# Recognition of an ArpU Family Regulator by a Helical Minibinder

The target is an ArpU family phage packaging/lysis transcriptional regulator from Dellaglioa algida.

Target sequence: MLLDKLDETATKQNAIHVLKSYPRYKRIANRSILHLQSPAMNGMPRSDSGENNEEIKIVNKVNAETIVVTINNCIESVAGVENRMMLENKYIHDFPDYELEAALKISPSTRKRILKQALLMFAEAYPLEELLVFC

Starting binder, 73 residues: SLLSIIFQMMIYLDKKDPEAARAFWGDYKKILEEGGSREEMAEAIKELIKKYSGVLTEEEYKELMDELKEELQ

Predicted starting complex, target first:
């Protein structure tokens, strides 16, 4: 099974979908929840739907924090300095491709090759869901 | 660009001392998180390169510092 032929295109796309979700999860992870714990709210009964909404926001924040940490850890585990810099700067810091090409002094085809390799390694390391797809 | 200087420093460090490269990268990420003006970031990057410059040849260090000076012009 693990020695079967990898579907690199599908595997790469799975990694891209996870990495492109990082800005959204970062925003959810950064939510302020202090208003949900305010003493000014302590004496008021809450409706089940209102209390449920606040609990959902707290759970979503904690889950998003886990995803953000996991993505960062997986990028750090990728072999090769150019691979790690490519993933980090493209998906975490949102640098455009032409700037990455200029900074590394590489062609677009070399950038695509580095990025493909980095995405496959990211998919191998990601623990929260299976990103590998086999033919 | 400032990114080009960081990438070149990372390449130099990784060839010679990969643990130093990872430490440098961690410190650079802190600079990004703190933010600041372009000049403040360039000065912080200058000090960061100096901190790890013991791994560099004299020529490598000069190359990075010359490029940094051009970025501030």
């Amino acid at each position: 099974m693990l020695l079967d032929k990898l579907d690199e295109t599908a595997t790469k796309q799975n990694a891209i979908h996870v990495l492109k979700s990082y800005p959204r999860y970062k925003r959810i992870a950064n939510r302020s929840i202090l208003h949900l714990q305010s003493p000014a709210m302590n004496g008021m009964p809450r409706s089940d739907s209102g209390e449920n909404n606040e609990e959902i926001k707290i759970v979503n924040k904690v889950n998003a924090e886990t995803i953000v940490v996991t993505i960062n850890n997986c990028i750090e585990s990728v072999a090769g300095v150019e691979n790690r810099m490519m993933l980090e700067n493209k998906y975490i810091h949102d640098f455009p491709d032409y700037e990455l090409e200029a900074a590394l002094k590489i062609s677009p085809s070399t950038r695509k090759r580095i990025l493909k390799q980095a995405l496959l390694m990211f998919a191998e390391a990601y623990p929260l869901e299976e990103l590998l797809v086999f033919c | 660009s400032l990114l080009s200087i960081i990438f070149q420093m990372m390449i130099y460090l990784d060839k010679k001392d990969p643990e130093a490269a990872r430490a440098f990268w961690g410190d650079y990420k802190k600079i990004l998180e703190e933010g600041g003006s372009r000049e403040e970031m360039a000065e912080a990057i200058k000090e960061l390169i100096k901190k790890y410059s013991g791994v560099l040849t004299e020529e490598e260090y000069k190359e990075l510092m010359d490029e940094l000076k051009e970025e501030l012009q």

The target's site is mostly helical. It combines a hydrophobic surface (V81, M85, F95, L100, A103 and L104) with polar and charged residues, including E76, R84, E88, N89 and H93. The starting binder lays L3, F7 and M10 of helix 1 on the hydrophobic surface, while helix 2 contributes R22, W25, K29 and L32.

All structures and binding effects described here are computed, and none has been measured. Each variant is made from, and compared with, the best design so far, called the template. Mutations always refer to the binder.

## L3Y

L3Y is predicted to impair binding. Leucine at this position in helix 1 rests against target F95 and A103, whereas the tyrosine variant cannot be placed reliably on the target. A larger, rigid ring with a hydroxyl may fit poorly there.

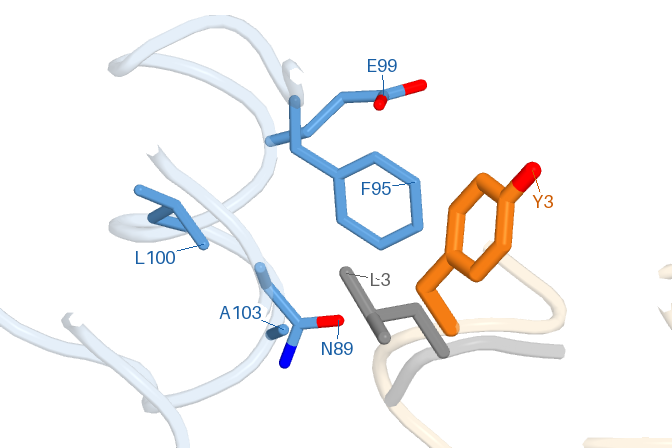
L3Y, with the old side chain in gray, the new one in orange, and target N89, F95, E99, L100 and A103 in blue. Throughout, dashed lines are the polar contacts of just the one model drawn; the text goes by what most predictions agree on, which may be fewer bonds.

## S4T

With S4T, predicted affinity is essentially unchanged. Serine lies against target A103, while threonine only grazes target A102, A103 and K105. The extra methyl group apparently finds little to cover, and the template keeps serine.

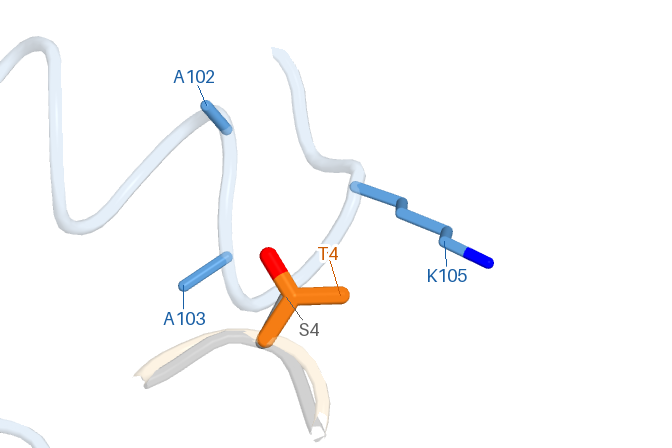
S4T beside target A102, A103 and K105.

## L3D

L3D causes a large predicted loss. Leucine's packing on target F95 and A103 gives way to an uncertain binding arrangement. Aspartate is shorter and charged, and removing water from its carboxylate is probably costly on this nonpolar patch. Leucine stays.

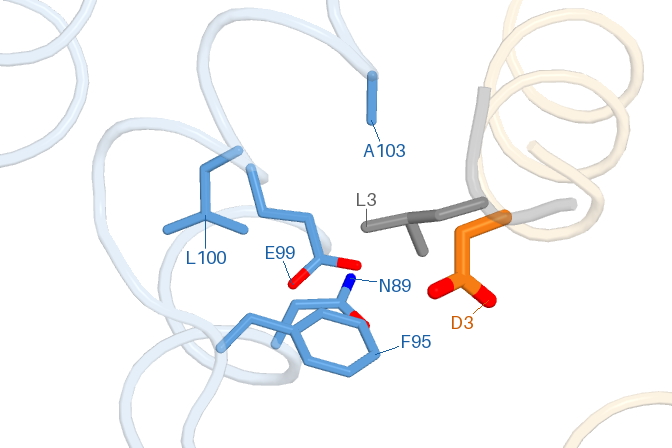
L3D among target N89, F95, E99, L100 and A103.

## A21Q

The A21Q variant is predicted to bind more tightly. Alanine, in helix 2, has no consistent contact with the target, but glutamine reaches target V81 and hydrogen-bonds to target R84. Its length and polar tip seem to outweigh the loss of packing between binder F7 and target L100, and between binder M10 and target V81. This variant becomes the template.

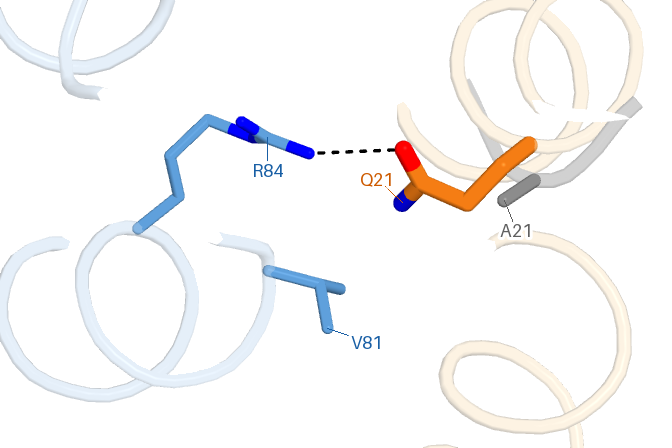
A21Q with target V81 and R84.

## L3M

Predicted binding is weaker with L3M. Methionine retains leucine's contacts with target F95 and A103 and adds target N89 and L100, while binder M10 regains target V81. These contacts do not explain the loss, although ordering a more flexible side chain may carry a cost. The mutation is not kept.

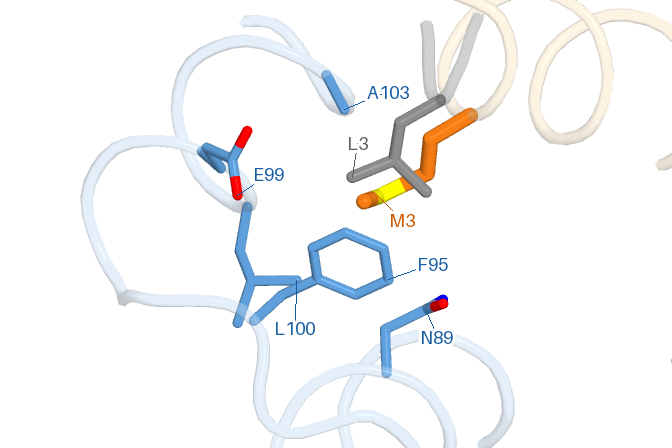
L3M among target N89, F95, E99, L100 and A103.

## W25L

W25L decreases predicted affinity. Tryptophan in helix 2 spreads across target R84, M85 and E88, whereas leucine merely brushes M85. Binder K29 also stops packing against target E88. The short, branched side chain probably lacks reach, and new contacts elsewhere, including a salt bridge from binder D14 to target R84, do not appear to compensate. The template is unchanged.

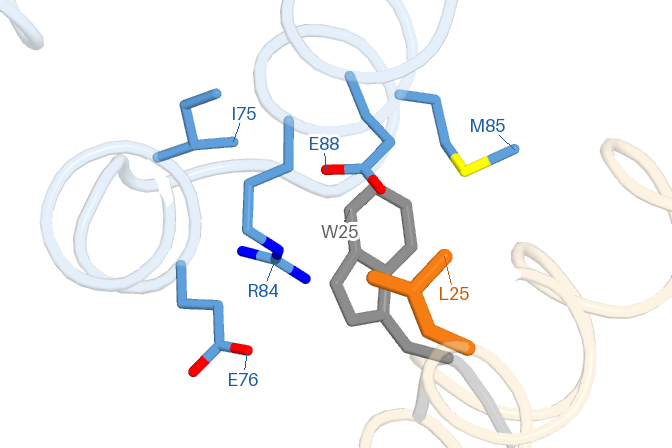
W25L facing target I75, E76, R84, M85 and E88.

## Q21E

Q21E leaves predicted binding about the same. Glutamate preserves the packing on target V81 and replaces the hydrogen bond to target R84 with a salt bridge. The two side chains have similar lengths and both offer an oxygen to arginine, which may matter more than charge. Glutamine is retained.

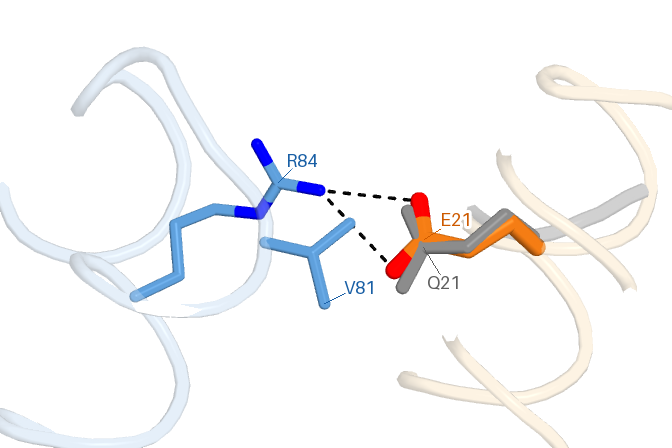
Q21E with target V81 and R84.

## S4K and F7M

Together, S4K and F7M give a predicted loss. Lysine keeps serine's contact with target A103 but brings a positive charge close to target K105. Methionine keeps phenylalanine's contacts with target M85 and L104 but loses A103. Charge repulsion, reduced hydrophobic coverage or both could be responsible, despite added contacts from binder L3, I11 and D14. Neither mutation is carried forward.

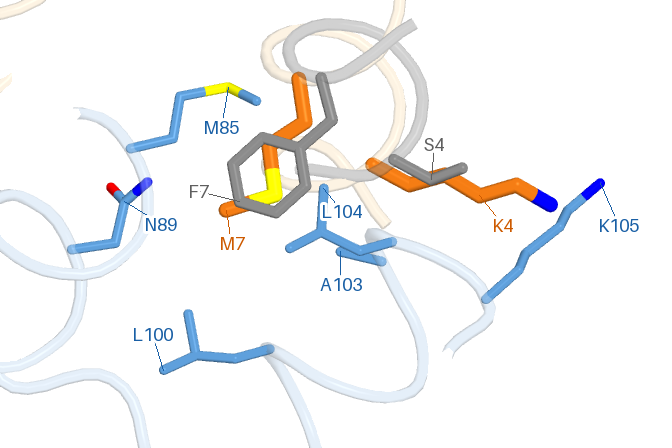
S4K and F7M near target M85, A103, L104 and K105.

## L3G and Y28G

The variant combining L3G and Y28G is predicted to bind far more weakly. In the template, L3 meets target F95 and A103, and Y28 in helix 2 hydrogen-bonds to target N89. With both side chains gone, no dependable model of the complex emerges. Glycine may also destabilize the helices. The two effects cannot be separated, and both mutations are dropped.

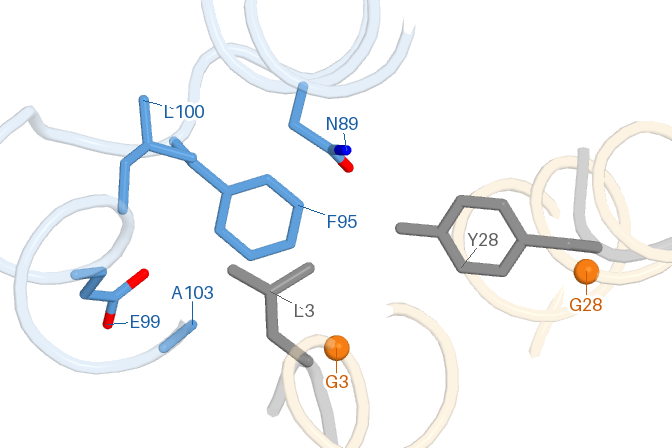
L3G and Y28G, with the variant superimposed on the template's pose, near target N89, F95, E99, L100 and A103.

## K29R

Predicted affinity increases with K29R. Lysine in helix 2 forms a salt bridge with target E76 and lies against target E88. Arginine pairs with both glutamates and hydrogen-bonds to the backbone of target N72, plausibly because its broad guanidinium group can serve several acceptors at once. Binder L3 and Y28 also gain packing on target N89 and H93, respectively. K29R joins A21Q in the template.

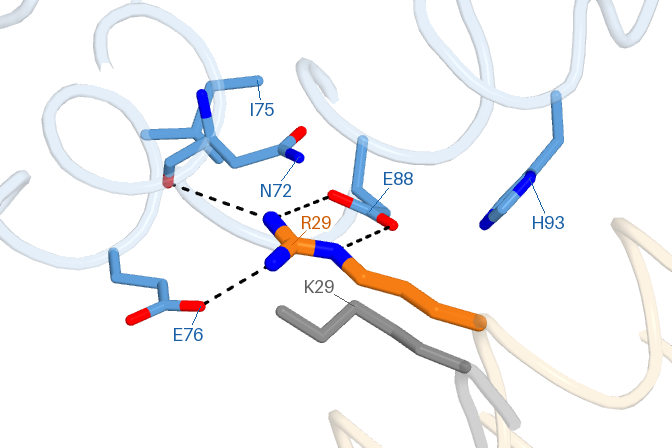
K29R with target N72, I75, E76, E88 and H93.

## M10Q and R29F

A large predicted loss follows from M10Q with R29F. Glutamine touches target M85 as methionine does, though it is more polar. Phenylalanine settles against target E88, I92 and H93 but cannot reproduce arginine's salt bridges or backbone hydrogen bond, and binder L3 and Y28 lose some packing. The missing polar network is a likely cause, but M10Q may contribute. The template keeps M10 and R29.

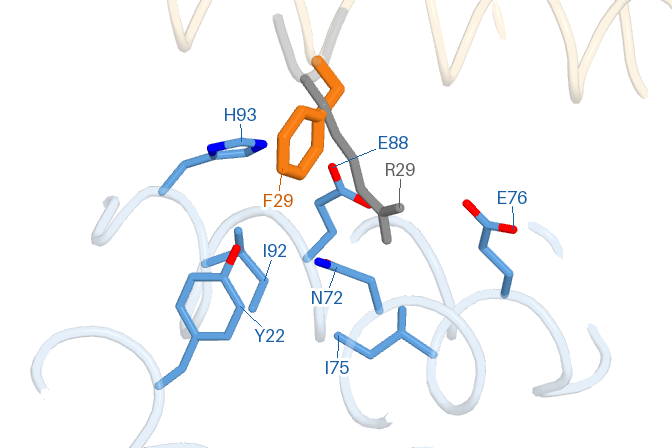
R29F near target N72, E76, E88, I92 and H93.

## Q8D

Q8D has no clear effect on predicted binding. Glutamine at this helix 1 position makes no lasting target contact, and aspartate only skims target K105. The opposite charges seem too loosely associated to help, so glutamine remains.

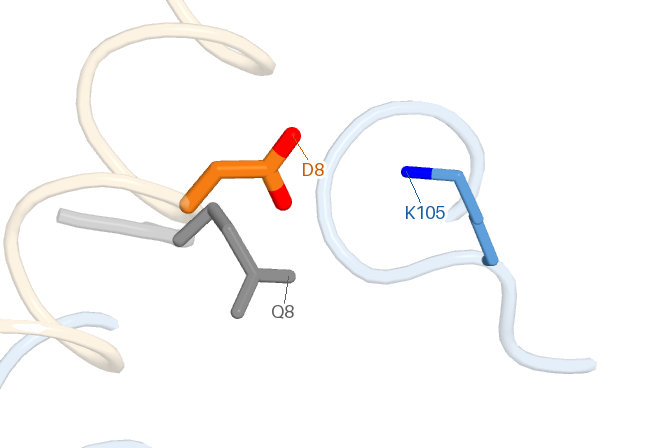
Q8D beside target K105.

## R29W

R29W is predicted to impair binding severely. Arginine engages target N72, E76 and E88, whereas the tryptophan variant has no well-defined placement. With no second mutation involved, this supports the inference that the acidic patch prefers a cationic hydrogen-bond donor to aromatic bulk. Arginine is kept.

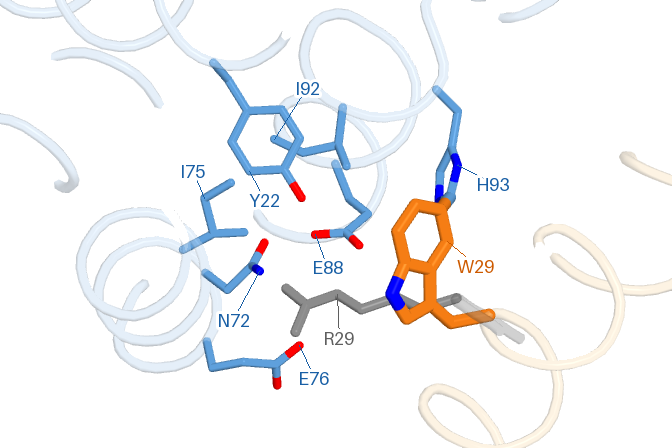
R29W near target Y22, N72, E76, E88 and H93.

## K62N

Predicted affinity holds steady with K62N. The position lies in helix 4, where neither lysine nor asparagine makes persistent contact with the target. The mutation is not adopted.

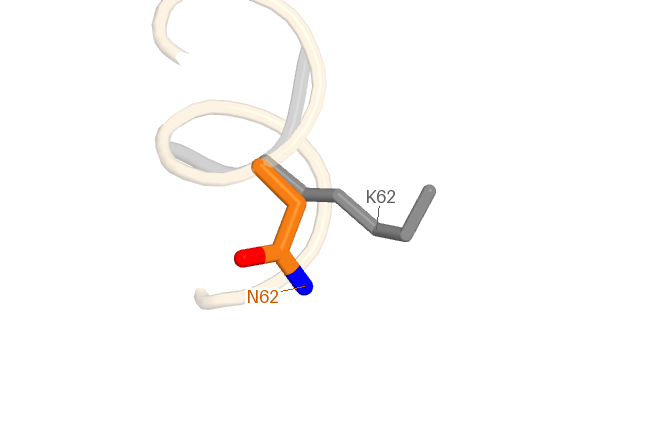
K62N, with no target residue near enough to show.

## L32N

The L32N variant is predicted to bind about as tightly as the template. Both side chains reach from helix 2 to target H93, suggesting that this contact does not require a hydrophobic residue. Leucine stays.

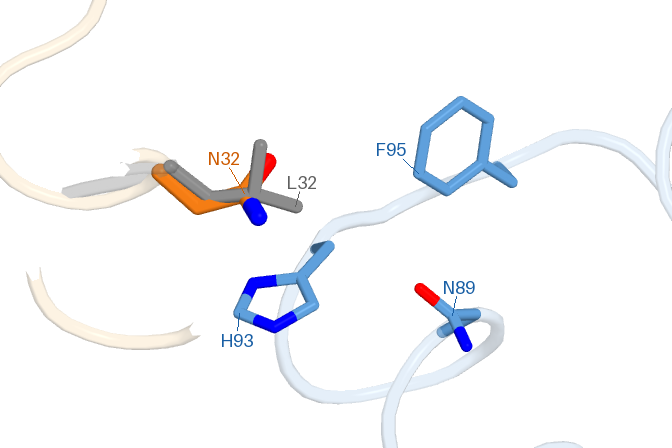
L32N with target N89, H93 and F95.

## W25M and A44Q

W25M and A44Q together bring a predicted gain. Tryptophan covers target I75, R84, M85 and E88; methionine keeps R84 and E88, gives up I75 and M85, and adds E76. Binder R29 gains packing on target H93 and loses it on target E76, although that salt bridge survives. Binder E33 acquires a hydrogen bond to target Y22.

Flexible methionine may offer reach that leucine lacks while letting its neighbors adjust. Position 44, in helix 3, has no stable target contact before or after, but an indirect effect is possible, so the credit belongs to the pair. Both mutations enter the template.

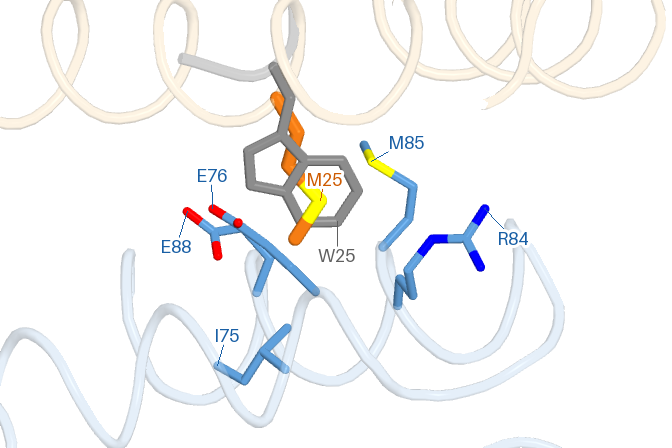
W25M facing target I75, E76, R84, M85 and E88.

## A21Q, W25M, K29R and A44Q combined

The best design carries these four mutations. Its predicted binding is far stronger than that of the starting binder, and its interface is modelled with confidence.

Final sequence: SLLSIIFQMMIYLDKKDPEAQRAFMGDYRKILEEGGSREEMAEQIKELIKKYSGVLTEEEYKELMDELKEELQ

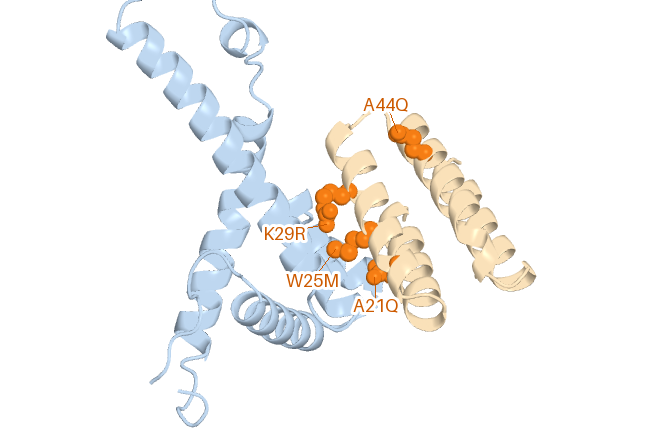
The final complex, with the target in pale blue, the binder in pale orange, and the A21Q, W25M, K29R and A44Q side chains as orange spheres.

## What the target wants from a binder

On helix 1, the predictions favor nonpolar side chains that fit the hydrophobic surface. Binder L3, against target F95, L100 and A103, is preferred to tyrosine, methionine and especially aspartate. Binder F7 and M10 cover target M85, although their replacements appear only in double mutations, leaving their individual importance uncertain. The same caution applies to keeping binder Y28 against target N89 and to avoiding lysine at position 4.

On helix 2, the predictions favor long side chains with complementary polar ends: glutamine or glutamate at position 21 for target R84, and arginine at position 29 for target E76 and E88. Aromatic residues at 29 and leucine at 25 are disfavored, while methionine at 25, accompanied by Q44, does best. Binder positions 8, 32 and 62 tolerate the substitutions tried, with no predicted gain.